# Reading a nanobody interface with a SecDF head subdomain

The target was a SecDF P1 head subdomain-containing protein from Myxococcia, possibly just one domain of it: MSPRFRSFALRLVSTNPKAQRFSSWESGEIFPLSSRILLSGRHLREVRLLPDVRTGRPLIHLALRAGAKRRFALMTRRHKGRILAIVVGGKVVLAAPIYAQITSGILRIRLQKTQHIRRVYALITGR

The starting binder was a 117-residue nanobody: QVQLQESGGGLVQPGGSLRLSCAASGFTFRIWRMRWYRQAPGEEREFVAFINTRLGRTNYADSVKGRFTISRDNGKNTLYLQMNSLKPEDTAVYFCVADVDFINQSWGQGTQVTVSS

The site lay mainly on the target's strands, around Glu29, Phe31, Ile83, Leu84 and Leu94 to Pro97, with loop residues such as Ser27, Tyr99 and Gln112 at its edges. Numbering runs sequentially along each chain, without an antibody scheme. All structures and binding changes here were computed, not measured. Each candidate was built from, and compared with, the best design so far, called the baseline.

## 1. R30E and D101E

These binder replacements were predicted to diminish binding sharply. Arg30 in CDR1 and Asp101 in CDR3 had both rested against target Tyr99, with Arg30 adding a backbone hydrogen bond. The candidate had no reliable pose, so its contacts could not be interpreted.

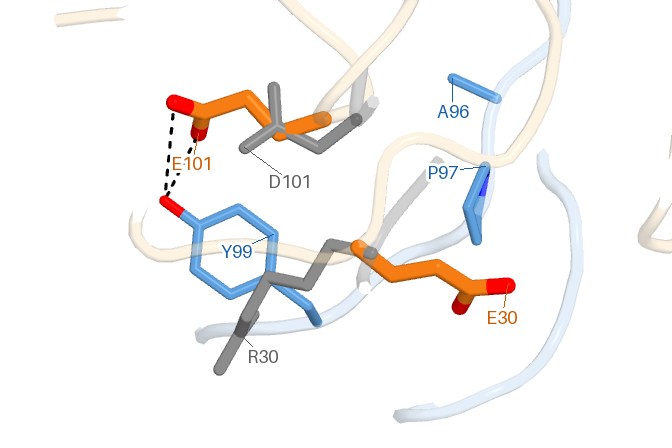
D101E and R30E near target Pro97 and Tyr99, with old side chains gray, new ones orange and target residues blue. These views use one predicted model apiece and draw its polar contacts as dashes; a bond that most other predictions lack is treated as absent in the text.

## 2. F50T

With F50T in CDR2, the modelled interface improved greatly. Threonine lay against target Glu29 as phenylalanine had, while binder Asn59 gained contact with Glu29 and a hydrogen bond to the target's Ser27 backbone. Removing the ring probably let these surfaces settle together. This became the baseline.

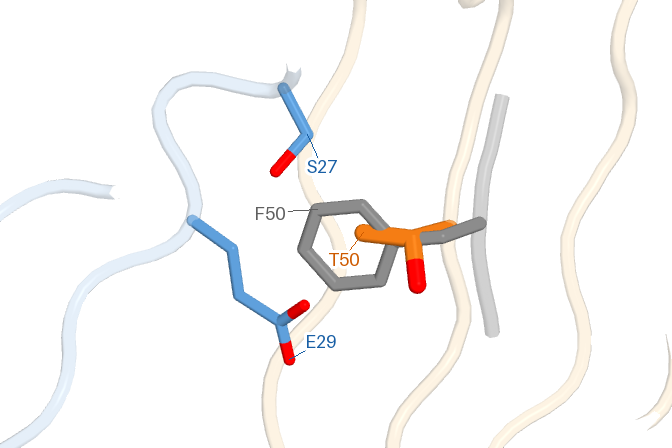
F50T beside target Ser27 and Glu29.

## 3. R54H and R57Y

This CDR2 pair was expected to hurt. Tyr57 removed a like charge near target Arg21 and bonded to the target backbone at Gly28 and Ile30. However, His54 lacked arginine's hydrogen bond to the target's Gly81 backbone, and binder Arg30 and Asn52 lost their bonds too. The losses apparently outweighed the gains.

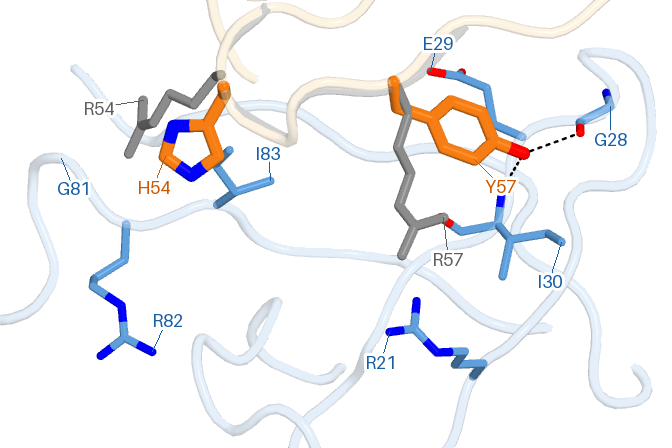
R54H and R57Y with target Arg21, Gly28 to Ile30 and Gly81 to Ile83.

## 4. R57H and D101E

The modelled interface deteriorated badly with R57H and D101E. His57 gained a hydrogen bond to the target's Ile30 backbone, and Glu101 still touched target Tyr99. The contacts did not explain the decline.

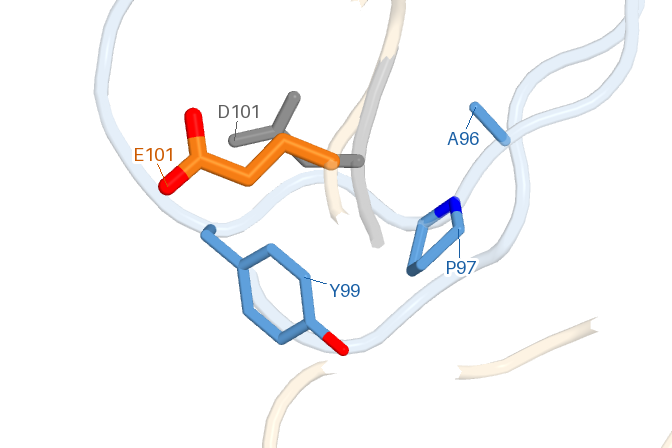
D101E near target Ala96, Pro97 and Tyr99.

## 5. R57M and D101F

R57M with D101F was expected to hurt severely. Met57 met target Glu29 and Phe101 stayed against target Tyr99, but binder Arg30 and Asn59 lost packing. Every candidate replacing Asp101 had fared badly, suggesting a preference for its short acidic side chain, though none changed it alone.

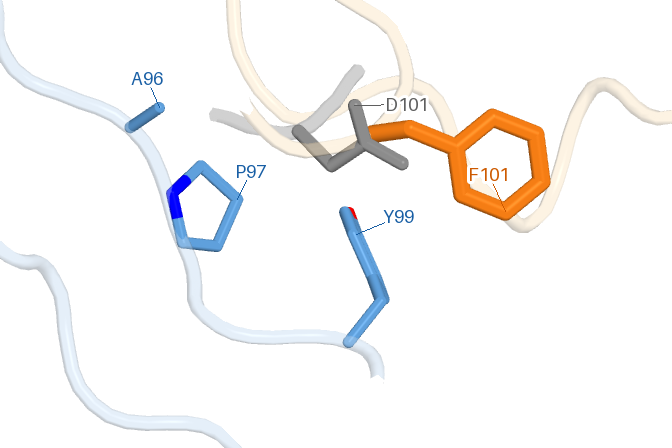
D101F beside target Pro97 and Tyr99.

## 6. N52K and N59D

A large drop in binding was predicted for N52K and N59D. These CDR2 asparagines had hydrogen-bonded to target Glu29 and the Ser27 backbone, respectively. Aspartate might be repelled by Glu29 and lysine might fit poorly, but the pose was too uncertain to tell.

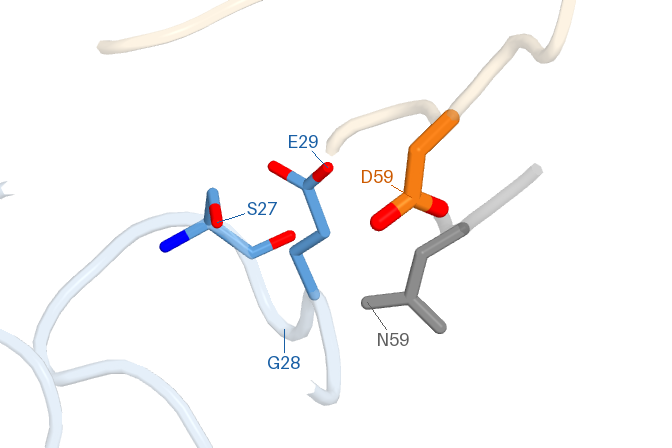
N59D near target Ser27, Gly28 and Glu29.

## 7. R30Y and R57E

Together, R30Y and R57E were predicted to diminish binding. Tyr30 touched target Tyr99 without the backbone hydrogen bond, and Glu57 found no lasting partner. Binder Asn52 and Asn59 also lost their hydrogen bonds, plausibly loosening the interface.

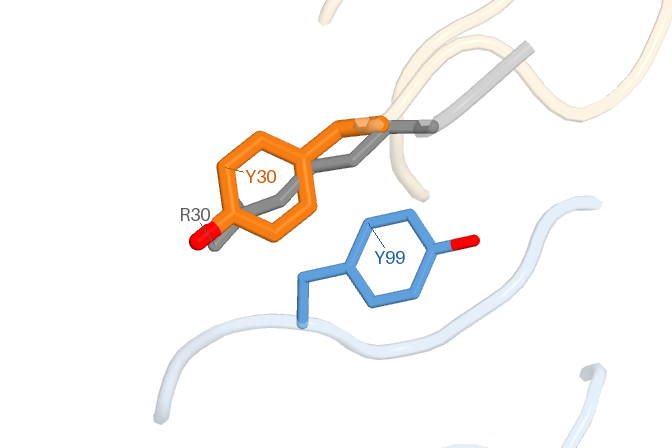
R30Y beside target Tyr99.

## 8. V100L

V100L in CDR3 left predicted binding essentially unchanged. Both side chains only grazed target Pro97 and Tyr99, so the extra carbon seemed to have little to do. The baseline kept valine.

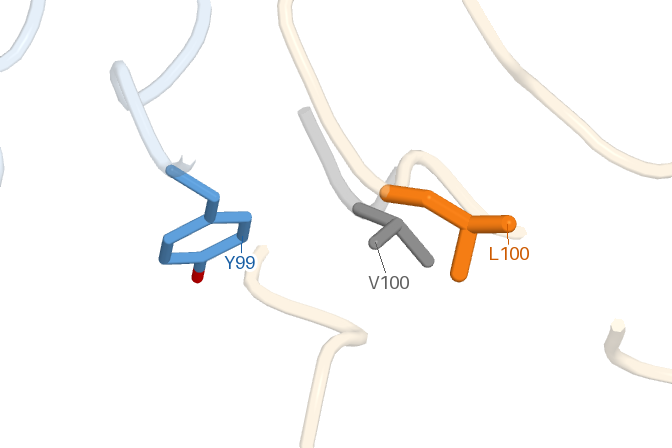
V100L near target Tyr99.

## 9. T50V and F102L

The modelled interface improved with T50V and F102L, and both were carried forward. Val50, similar to threonine in shape, stayed against target Glu29. In CDR3, Leu102 retained the hydrophobic target residues Leu84, Leu94 and Ala96 but gave up Ile86, Ile102 and Leu107. Fit may have mattered more than reach, although neither replacement was tested alone.

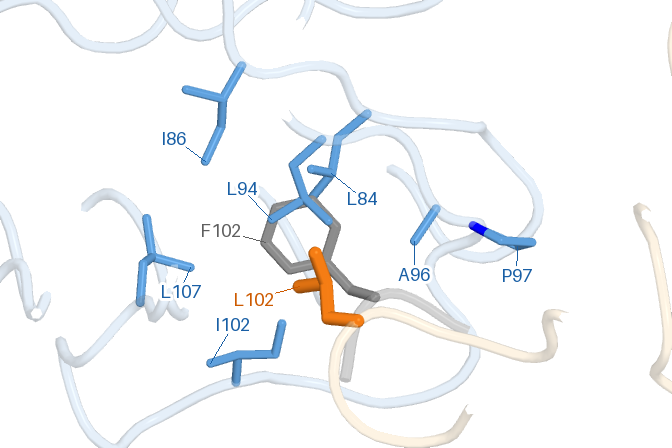
F102L among target Leu84, Ile86, Leu94, Ala96, Ile102 and Leu107.

## 10. R33V and N52Y

These replacements were expected to hurt. Val33 in CDR1 traded a salt bridge with target Glu29 for contact with target Pro97, while Tyr52 still bonded to Glu29. The pose shifted, separating binder Arg30 from target Tyr99 and binder Trp32 from target Phe31. New backbone hydrogen bonds apparently did not compensate.

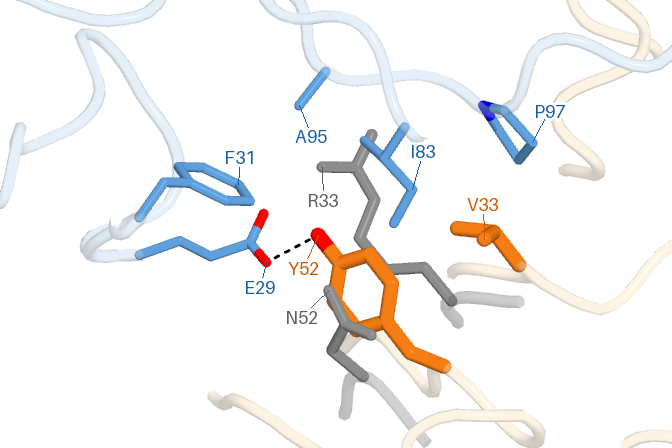
N52Y and R33V with target Glu29, Phe31, Ile83 and Pro97.

## 11. R30Y and R57I

Predicted binding fell steeply with R30Y and R57I. Tyr30 kept the backbone hydrogen bond to target Tyr99 but lost the packing, and Ile57 only brushed target Ile30, as arginine now did. So small a change in contacts hardly explained the size of the fall.

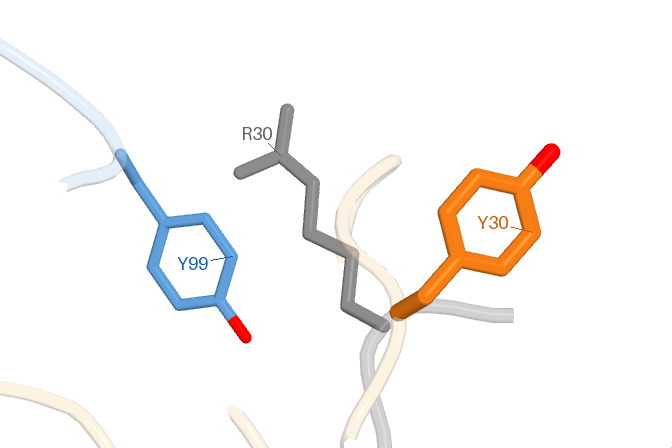
R30Y next to target Tyr99.

## 12. N59K

N59K was expected neither to help nor to hurt. Lysine exchanged the hydrogen bond to the target's Ser27 backbone for packing along Gly28 and Glu29, seemingly an even trade. Asn59 stayed in the baseline.

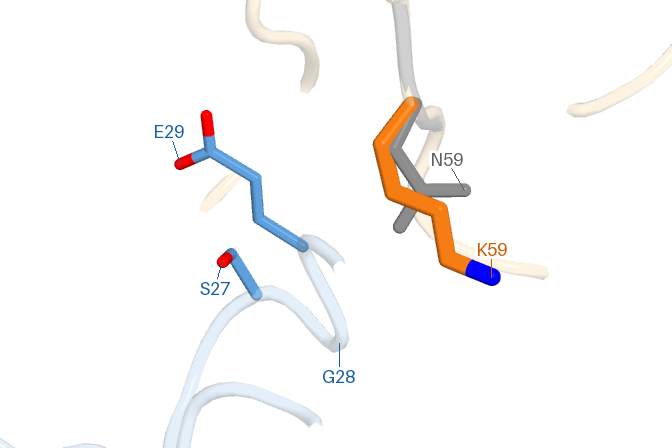
N59K alongside target Ser27, Gly28 and Glu29.

## 13. L55P and N59G

With these CDR2 replacements, the modelled interface deteriorated drastically. Leu55 had covered target Phe31, and Asn59 had bonded to target Ser27. Proline restricts a backbone and glycine loosens it, so either could have disturbed the loop, but no trustworthy pose emerged.

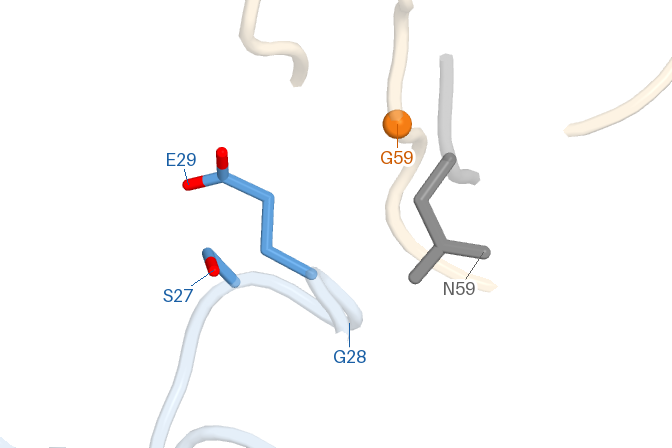
N59G near target Ser27, Gly28 and Glu29.

## 14. R33L and L55V

R33L and L55V were predicted to diminish binding greatly. Leu33 could not form the salt bridge to target Glu29, and the shorter Val55 no longer reached target Phe31. Binder Arg57 took up pairing with Glu29, but binder Arg54 and Asn59 lost their hydrogen bonds. The substitute bridge was apparently not enough.

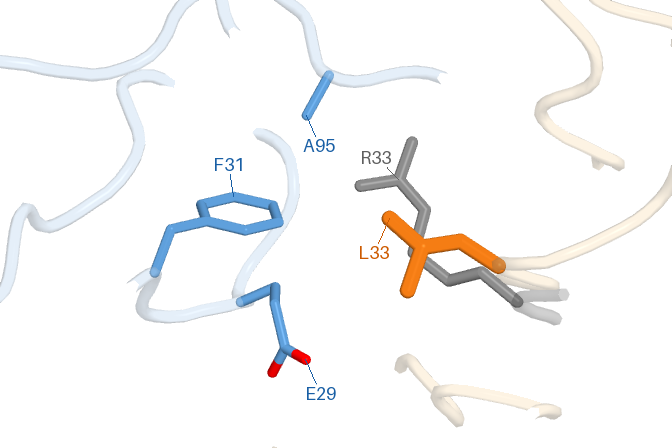
R33L with target Glu29, Phe31 and Ala95.

## 15. N59R and L102H

This pair was expected to hurt. Arg59 bonded to the target backbone at Ser27 and Gly28. His102 left the target's Leu84, Leu94 and Ala96 for its Ile102 and Leu107, forming a backbone hydrogen bond with Arg108. Withdrawing a nonpolar side chain from that first patch was a plausible cost.

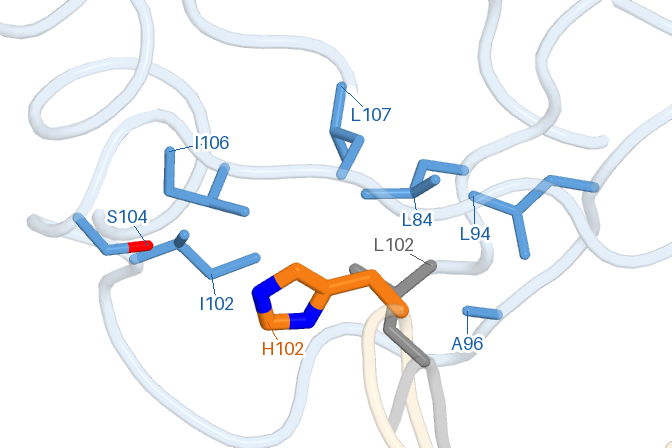
L102H among target Leu84, Leu94, Ala96, Ile102 and Leu107.

## 16. R57T and I103E

R57T with I103E was predicted to boost binding, and the candidate became the baseline. In CDR3, Ile103 had lacked a steady partner, whereas glutamate formed a salt bridge with target Arg108. Thr57 made no persistent contact. The bridge was the likelier cause, though shedding the binder's arginine may have contributed.

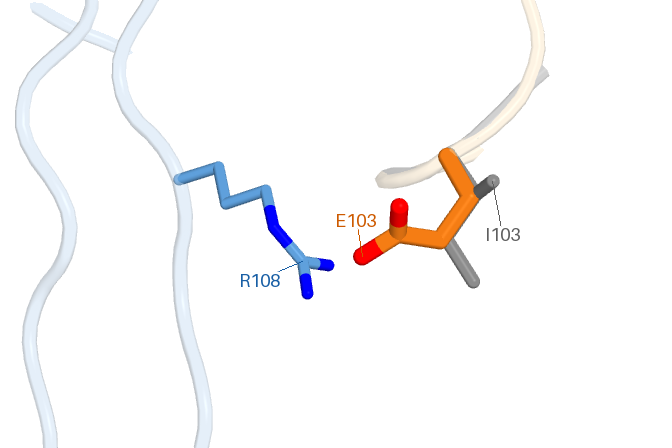
I103E beside target Arg108.

## 17. L102P and E103R

The modelled interface deteriorated sharply with L102P and E103R. Pro102 kept only target Ala96 from the hydrophobic patch. Arg103 lost the salt bridge and carried the same charge as target Arg108. Both probably weakened the hold of CDR3.

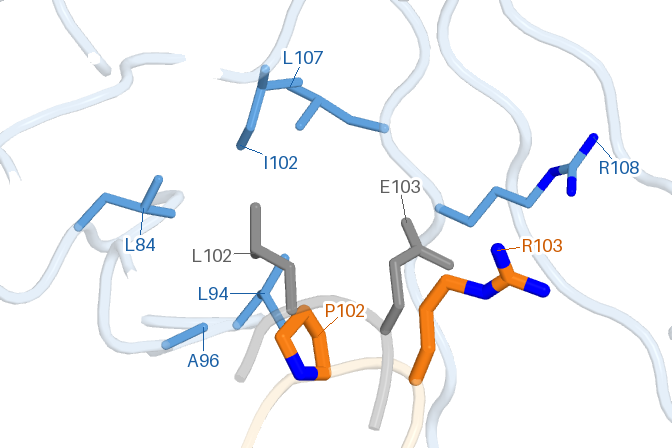
L102P and E103R with target Leu84, Leu94, Ala96 and Arg108.

## 18. R30F and E103Q

R30F and E103Q were predicted to diminish binding. Phe30 only skimmed target Tyr99 and lost the backbone hydrogen bond. Gln103, shaped like glutamate but neutral, lost the bridge to target Arg108. This was consistent with charge mattering there, though the two effects were inseparable.

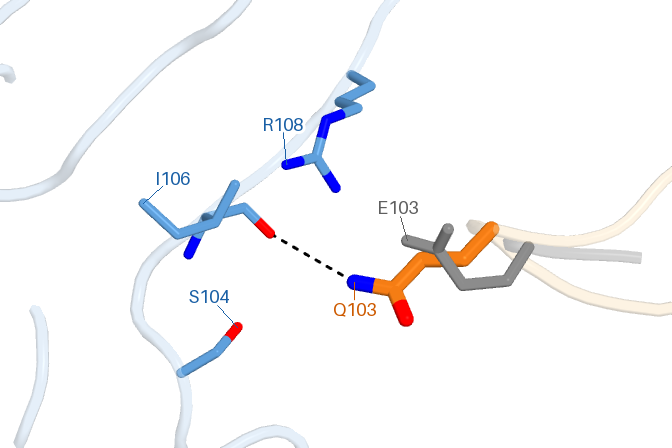
E103Q near target Ser104, Ile106 and Arg108.

## What the predictions favored

The best design was candidate 16, carrying F50V, R57T, F102L and I103E: QVQLQESGGGLVQPGGSLRLSCAASGFTFRIWRMRWYRQAPGEEREFVAVINTRLGTTNYADSVKGRFTISRDNGKNTLYLQMNSLKPEDTAVYFCVADVDLENQSWGQGTQVTVSS

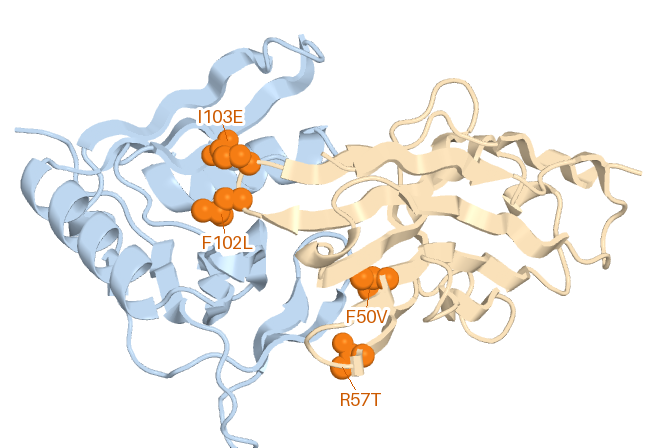
The final complex, with the target pale blue, the binder pale orange and side chains changed from the start as orange spheres.

Its modelled interface was confident and far better than the starting one. Binder Trp32 covered target Phe31, Ile83 and Ala95 to Pro97, while framework residues Tyr37, Glu44 and Trp107 met target Gln112 to Thr114. None of these binder positions was varied.

The predictions favored a compact threonine or valine at binder position 50, the only gain traced to a single position. Target Glu29 was served by binder Arg33 and Asn52, and target Tyr99 by binder Arg30 and Asp101. Binder Leu102 suited the target's Leu84, Leu94 and Ala96 patch, and Leu55 suited target Phe31. Binder Arg54 reached the target's Gly81 backbone, and an acid at binder position 103 complemented target Arg108. Binder positions 59 and 100 tolerated lysine and leucine, respectively.

On mostly paired evidence, the predictions argued against aromatic or acidic residues at binder position 30, replacing Asp101, hydrophobic residues at 33, proline at 55 or 102, histidine at 102, and giving up the negative charge at 103.